Researcher: The target is a bacterial mRNA interferase: MVIRKGSLYWVDFSPAKGSDPMGKRPGLVLQNDLLNDSKLNTVIVAAITSTMKFGELPGNVSLHKGEANLPRPSVINMTQIKTVDKRSLKEKIGTLSKDRMAQVHDGLNLIMDLSESLC

The starting binder is a nanobody, numbered sequentially rather than by an antibody scheme: QVQLVETGGGLVQPGGSLRLSCTASGFDFRLFAMNWVRQAPGKGLEWLSGIAPVTLRTYYVDSVKGRFTISRDNAKNTLYLQMNSLQPDDTAVYFCARALGFPIGDLDLFPYWGQGTQVTVSS

The predicted pose of the binder on its target:
């Protein structure tokens, strides 16, 4: 399986076992593809939830039903960024558009306070 | 108690200009993407433009690129739309809207809307 930044995968978040009746939850790969293609055993992902009220949290990005093949309306939770083993990534779900990834980057900049201004 | 209030609409001749304002309250305006949407008579909602809160990155539907300019003043909690070269088919009610979180351009993800301001372009 090829791991790509901006793609969504079913992810086994083992510490959250029992909170997902399907056994897996969606995750967005944030890690740079140079690292994804390396021998590094881990990948940085943002957790995705179908609990739409989390869209009210600043920096989070809401996704509509069917976007990137997601089965439900969803929220990318920018404060739930996790490092997981690459083996925890299961089936690929889909890939976000370039415009959506720009919004994800804007959310990351907000929560991490990376810049006062971007050129 | 998110509140959005649009002002600046009115009657203008073809080729004219208007500047719309949207004053926001009930949330931290600095932290959210903001959008402009319009509804022409007898038609559905059309997303026009959005602006990110930190990067100030702007987005436009193709039909308004080069004519409309979105901007924001975070210190005044105010969103703006400068509309130039207006034509009769720009006649609509114009709304500002805030998404759940950061989405721009996705009408299905906008739970918070203003009352709208009427723009009429007529010779």
């Amino acid at each position: 399986m090829v791991i790509r930044k901006g793609s969504l995968y079913w992810v086994d978040f083992s510490p959250a076992k029992g909170s997902d009746p399907m056994g897996k939850r969606p995750g967005l790969v944030l890690q740079n593809d140079l690292l994804n293609d390396s021998k590094l055993n881990t990948v940085i992902v943002a957790a995705i939830t179908s609990t739409m009220k989390f869209g009210e949290l600043p920096g989070n990005v809401s996704l509509h039903k069917g976007e990137a093949n997601l089965p439900r309306p969803s929220v990318i939770n920018m404060t739930q960024i996790k490092t997981v083993d690459k083996r925890s990534l299961k089936e690929k779900i889909g890939t976000l558009s370039k415009d959506r990834m720009a919004q994800v980057h804007d959310g990351l900049n907000l929560i991490m306070d990376l810049s006062e201004s971007l050129c | 108690q998110v509140q959005l209030v649009e002002t600046g609409g009115g009657l203008v001749q073809p080729g004219g200009s208007l500047r719309l304002s949207c004053t926001a309250s009930g949330f931290d305006f600095r932290l959210f993407a903001m959008n402009w949407v319009r509804q022409a008579p007898g038609k559905g909602l059309e997303w026009l433009s959005g602006i990110a809160p930190v990067t100030l990155r702007t987005y436009y539907v193709d039909s308004v690129k080069g004519r409309f300019t979105i901007s924001r003043d975070n210190a005044k909690n105010t969103l703006y739309l400068q509309m130039n070269s207006l034509q009769p088919d720009d006649t609509a009610v114009y709304f500002c809207a805030r998404a759940l979180g950061f989405p721009i351009g996705d009408l299905d993800l906008f739970p918070y809307w203003g009352q709208g301001t009427q723009v009429t372009v007529s010779s």

Where do they meet?

Modeller: All structures and binding effects here are computed, not measured. The binder's CDR3 lies along target residues Gly55 to His64 and reaches a helix bearing Arg100 to Leu110. CDR2 meets that helix around target Asp106, while CDR1 rests against target Pro58.

Researcher: What affinity change is expected from mutating binder Phe102 to Met, in CDR3?

Modeller: A predicted increase, making this the baseline. Methionine keeps the backbone hydrogen bond to target Asn60 and the packing against Gly59, Asp106 and Gly107, but trades Leu110 for Val61. A flexible hydrophobic chain may fit better than a ring. Binder Asp108 also gains a hydrogen bond to target His64.

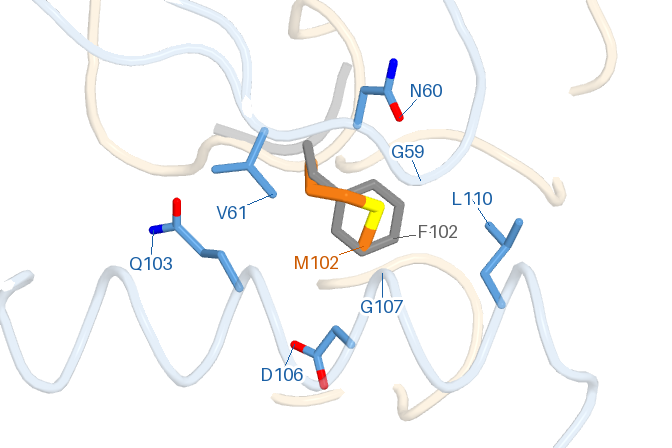
Phe102 (gray) to Met (orange), with target residues including Val61 and Leu110 in blue. Here and below, any dashes link polar atoms that lie close in one sampled model; a bond that most other predictions lack is treated as absent in the text.

Researcher: Does Met102 to Arg leave affinity intact?

Modeller: No, predicted affinity drops sharply, so methionine stays. The variant cannot be placed reliably on the target. Presumably the space methionine fills cannot accept a long, charged side chain.

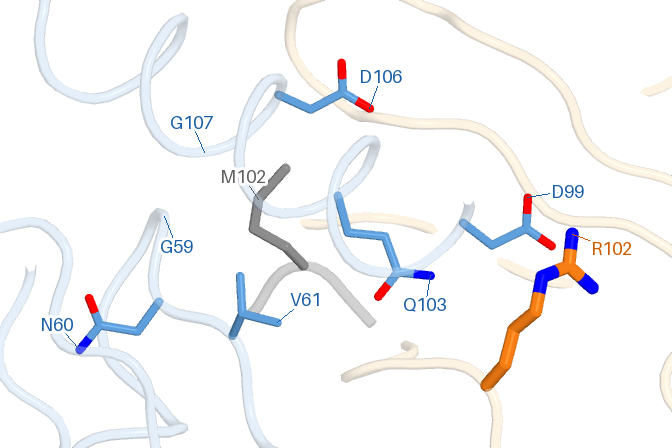
Met102 to Arg, overlaid on the earlier pose near target Gly59, Val61 and Gly107.

Researcher: Would Leu56 to Gly, in CDR2, be a gain or a loss?

Modeller: Neither is predicted, and leucine stays. Neither residue makes lasting contact with the target.

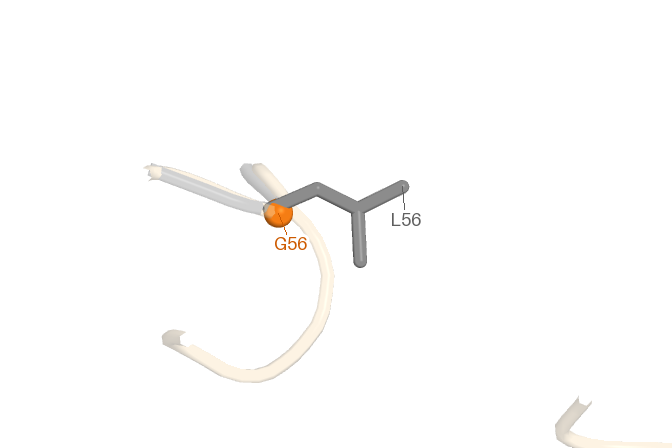
Leu56 to Gly, with no target residue close enough to draw.

Researcher: With Asp108 to Gly in CDR3, does the binder hold on as well as before?

Modeller: Yes, about as well in the model. Glycine only grazes target His64, so aspartate's hydrogen bond there seems dispensable. The baseline is unchanged.

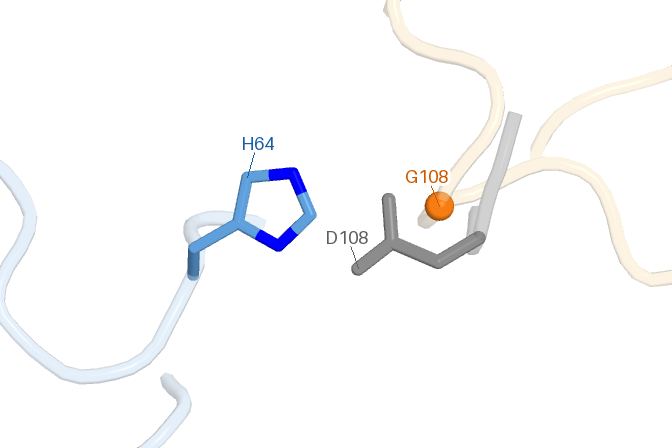
Asp108 to Gly beside target His64.

Researcher: Should Ala52 to Arg, in CDR2, bind worse than the baseline?

Modeller: Yes, worse is the prediction, so alanine stays. Alanine sits against target Asp106. Arginine adds a salt bridge to it, but binder Arg57 loses its own, and binder Thr55 loses contact with target Asn109. The larger residue probably displaces well-placed neighbours.

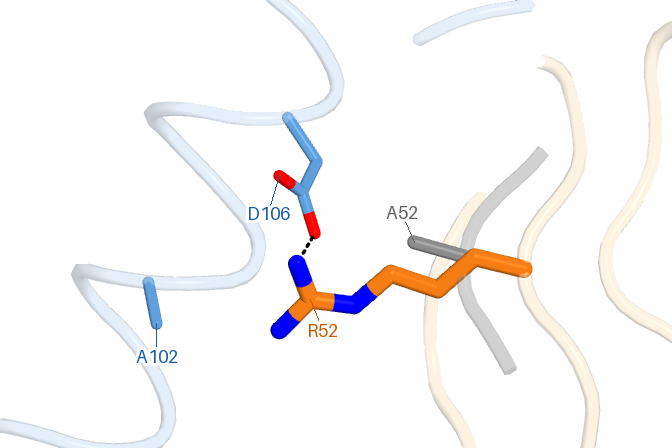
Ala52 to Arg near target Ala102 and Asp106.

Researcher: What change is expected from Leu109 to Phe, in CDR3?

Modeller: Higher predicted affinity, and this becomes the baseline. Leucine touches target Ser62 and His64, while the ring also covers Leu63. That broader surface may outweigh losses elsewhere, including binder Arg98's salt bridge with target Glu56.

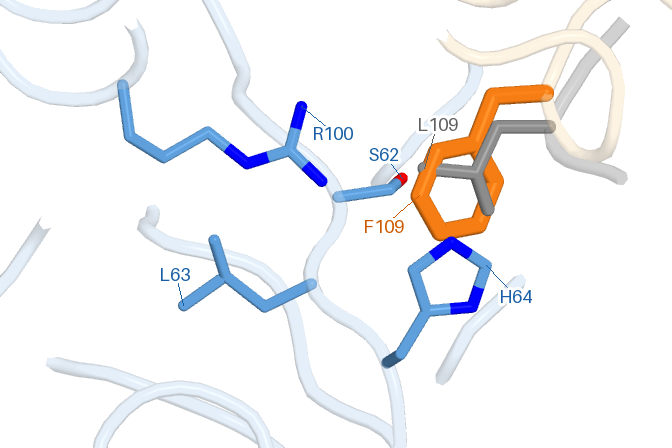
Leu109 to Phe against target Ser62, Leu63 and His64.

Researcher: Does binder Asp108 to Pro preserve affinity?

Modeller: Yes, computed affinity is about the same, and aspartate stays. Both residues rest on target His64, again suggesting that the acid is unnecessary.

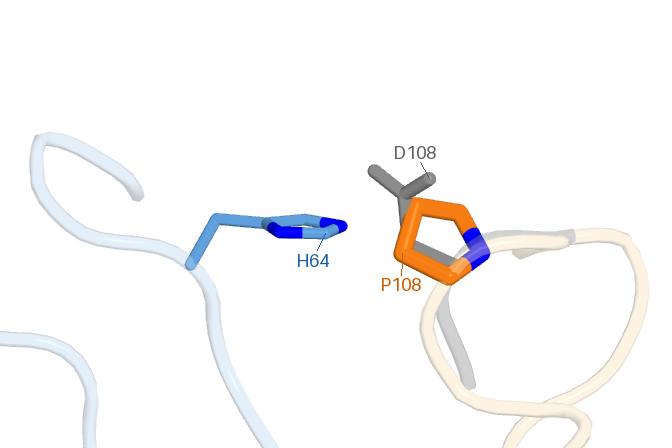
Asp108 to Pro beside target His64.

Researcher: Would binder Phe109 to Tyr be a gain or a loss?

Modeller: A predicted loss, so phenylalanine stays. Tyrosine keeps the ring's contacts, reaches target Met52 and hydrogen-bonds to the Leu63 backbone. These contacts don't explain the loss, though taking the hydroxyl out of water may cost more than its bond repays.

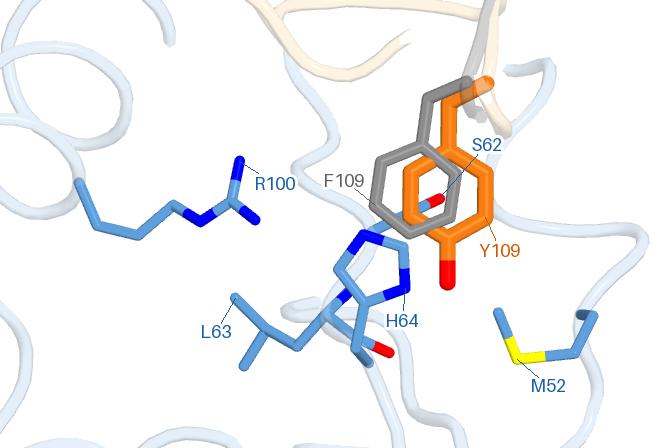
Phe109 to Tyr near target Met52, Leu63 and His64.

Researcher: With Gly101 to Lys in CDR3, does the binder still hold on as well?

Modeller: No, it is predicted to hold on far less well, and glycine stays. Glycine makes a backbone hydrogen bond with target Gly55, whereas the lysine variant has no dependable bound arrangement. This close approach may leave no room for a side chain.

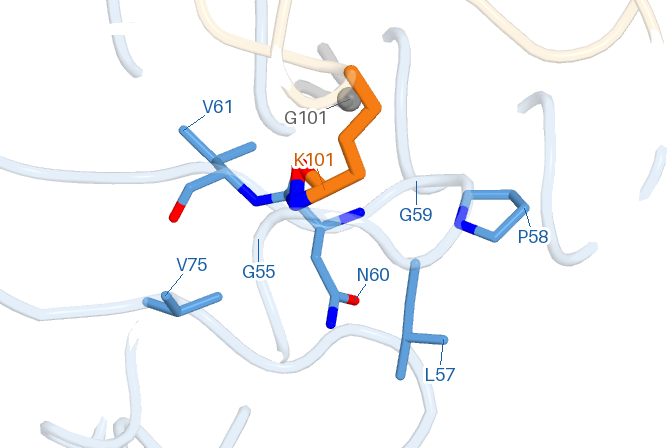
Gly101 to Lys near target Gly55, Leu57 and Asn60.

Researcher: Should the neighbouring mutation, Leu100 to Gly, weaken binding?

Modeller: No, predicted binding improves, giving a new baseline. Leucine lies against target Glu56. Glycine only brushes that area, and binder Pro111 now meets Glu56. A hydrophobic side chain may be poorly suited beside this acid.

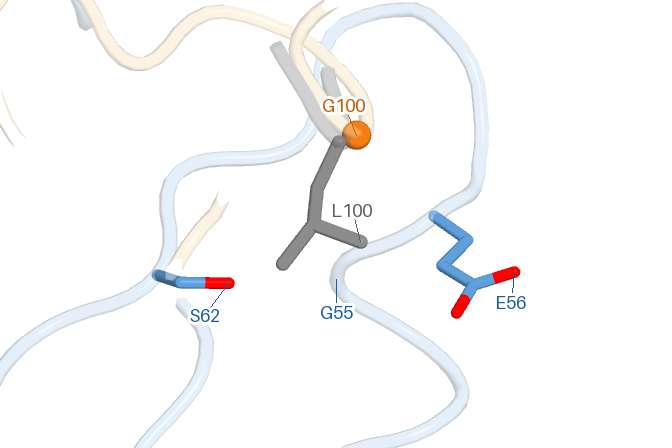
Leu100 to Gly near target Gly55, Glu56 and Ser62.

Researcher: What affinity change is expected for Pro103 to Asn, also in CDR3?

Modeller: A computed increase, and this step joins the baseline. Asparagine keeps proline's contact with target Val61, adds Ser62 and hydrogen-bonds to its backbone, which proline cannot do. Other contacts shift too, with binder Tyr59 gaining a hydrogen bond to target Asp106, so the benefit may not be entirely local.

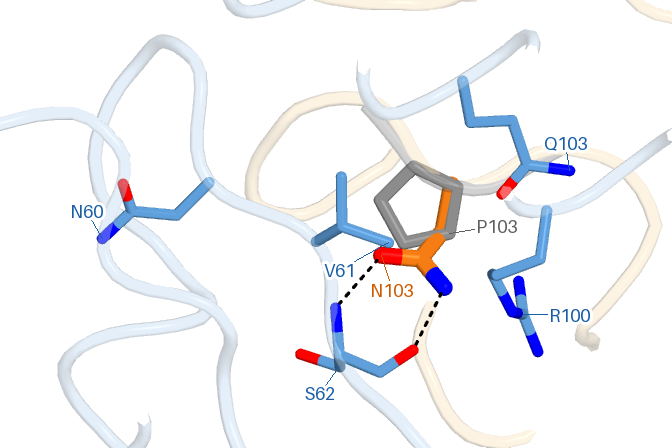
Pro103 to Asn beside target Val61 and Ser62.

Researcher: Does Leu31 to Tyr, in CDR1, leave affinity intact?

Modeller: Yes, predicted affinity holds. Both residues touch target Pro58, and tyrosine's added reach to Leu110 brings no evident benefit. Leucine stays.

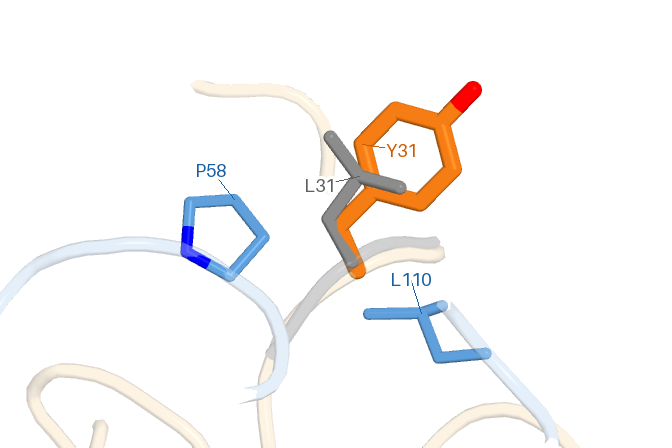
Leu31 to Tyr near target Pro58 and Leu110.

Researcher: Would binder Gly101 to Leu be a gain or a loss?

Modeller: A large predicted loss, so glycine stays. Leucine contacts target Glu56, Leu57, Asn60, Ser62 and Val75, but the backbone bond to Gly55 disappears, and binder Phe32 leaves target Pro58. As with lysine, bulk probably keeps the loop from seating.

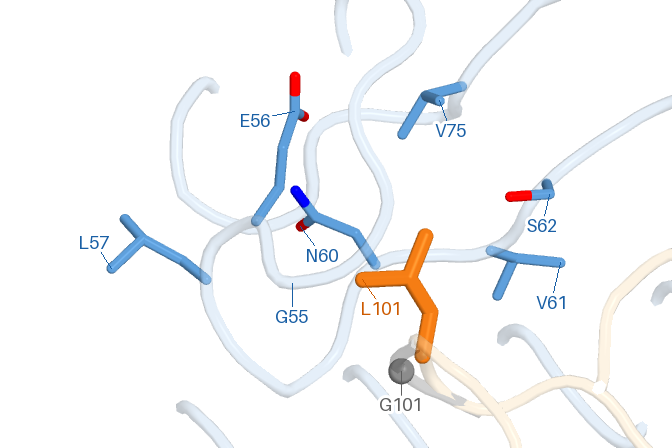
Gly101 to Leu among target Gly55, Leu57, Asn60 and Val75.

Researcher: Does the binder hold on as well with Asn103 to His?

Modeller: No, less well in the model, and asparagine stays. Histidine retains asparagine's contacts and adds a hydrogen bond to target Arg100, but binder Arg57 and Tyr59 lose packing against the target helix. Accommodating the ring may disturb CDR2.

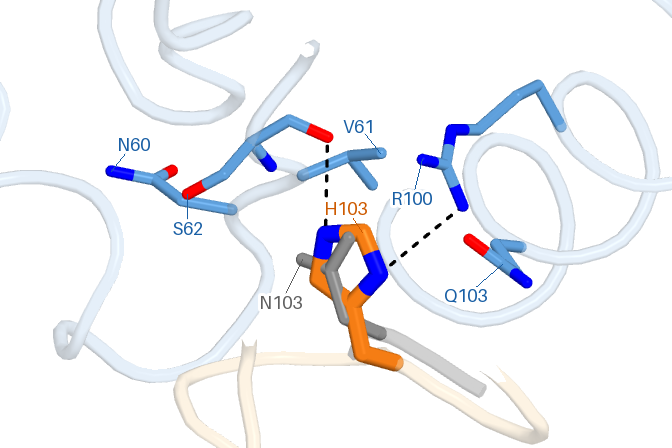
Asn103 to His near target Val61, Ser62 and Arg100.

Researcher: Should Pro53 to Trp, in CDR2, bind worse than the baseline?

Modeller: Yes, far worse by prediction, so proline stays. Proline has no persistent target contact. Tryptophan reaches target Leu110, but binder Thr55 and Arg57 lose packing against target Asp106. Proline may shape the loop that positions them.

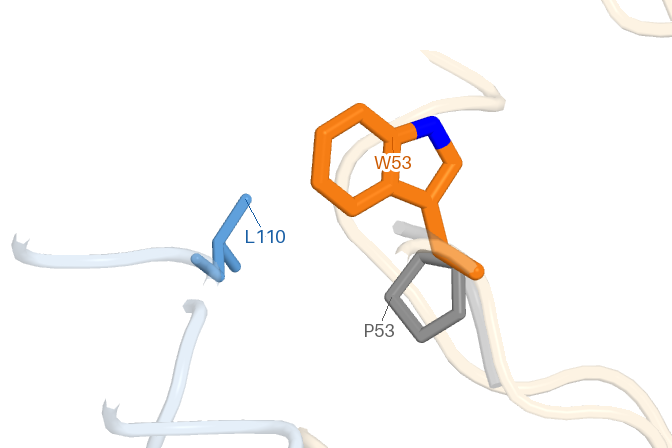
Pro53 to Trp near target Leu110.

Researcher: What change is expected from binder Asn103 to Ser?

Modeller: Lower predicted affinity, leaving the baseline in place. Serine only skims target Ser62 and Gln103, losing the Val61 contact and the bond to Ser62's backbone. It is probably too short.

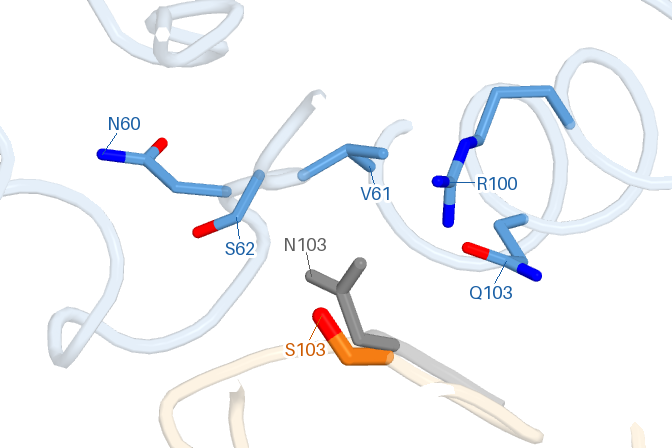
Asn103 to Ser near target Val61, Ser62 and Gln103.

Researcher: Does binder Ala52 to Ser preserve affinity?

Modeller: Yes, modelled affinity is about the same, and alanine stays. Both sit against target Asp106. Binder Arg57 loses some packing there but keeps its salt bridge, suggesting that a small residue fits where arginine crowds.

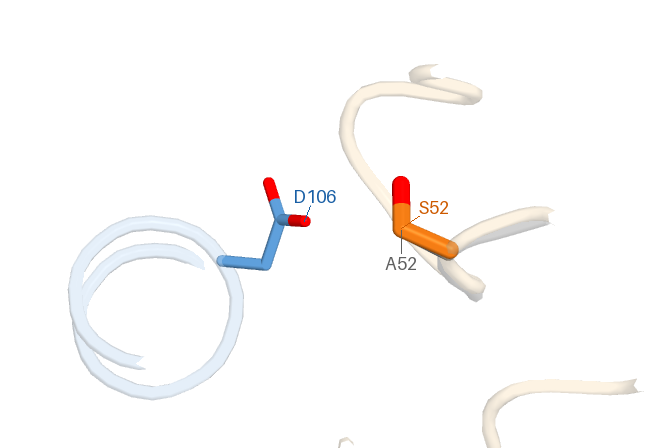
Ala52 to Ser beside target Asp106.

Researcher: Would binder Gly100 to Gln be a gain or a loss?

Modeller: Neither, by prediction, so glycine stays. Glutamine makes fuller contact with target Gly55 and Glu56 and hydrogen-bonds to Ser62, while binder Pro111 loses its Glu56 contact. Since a long polar chain is tolerated, leucine's drawback is probably its hydrophobicity or branching rather than size alone.

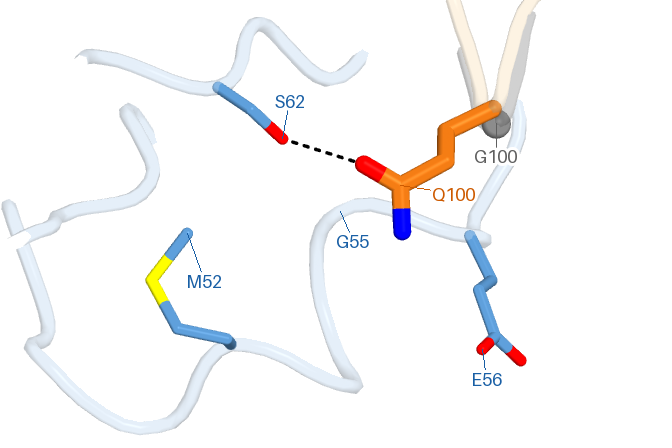
Gly100 to Gln near target Gly55, Glu56 and Ser62.

Researcher: Which design ranks best overall?

Modeller: The one carrying Leu100 to Gly, Phe102 to Met, Pro103 to Asn and Leu109 to Phe, all in CDR3. It is predicted to bind far better than the start, with a confidently modelled interface.

Its sequence is: QVQLVETGGGLVQPGGSLRLSCTASGFDFRLFAMNWVRQAPGKGLEWLSGIAPVTLRTYYVDSVKGRFTISRDNAKNTLYLQMNSLQPDDTAVYFCARAGGMNIGDLDFFPYWGQGTQVTVSS

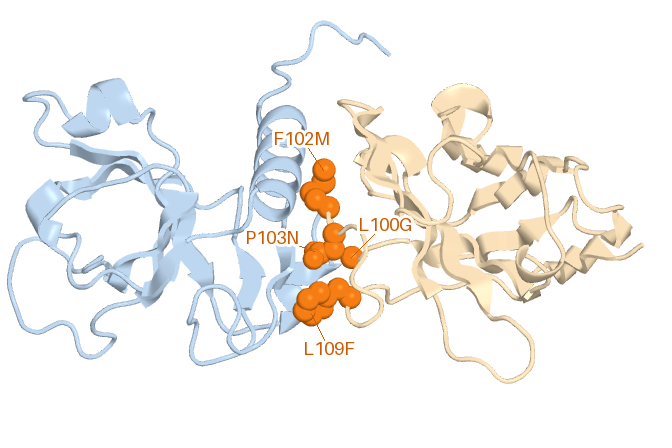
The final complex, with the target pale blue, the binder pale orange and the mutated side chains as orange spheres.

Researcher: What does this target want from a binder?

Modeller: The predictions favor a CDR3 that lies close enough to form backbone hydrogen bonds with target Gly55 and Asn60. In the binder, that goes with glycine at 101 and flexible, hydrophobic methionine at 102. Asparagine at 103 reaches the backbone of target Ser62, and phenylalanine at 109 covers target Ser62 to His64. At binder position 100, glycine or polar glutamine is preferred to leucine.

In CDR2, they favor a small residue at 52 and proline at 53, leaving Thr55, Arg57 and Tyr59 to engage target Asp106. Binder positions 31, 56 and 108 tolerate the mutations tried.

They argue against bulk at 101, arginine at 52 or 102, tryptophan at 53, histidine or serine at 103, and tyrosine at 109. An added contact often brings no predicted gain, especially when it costs the binder's other residues their hold on the target.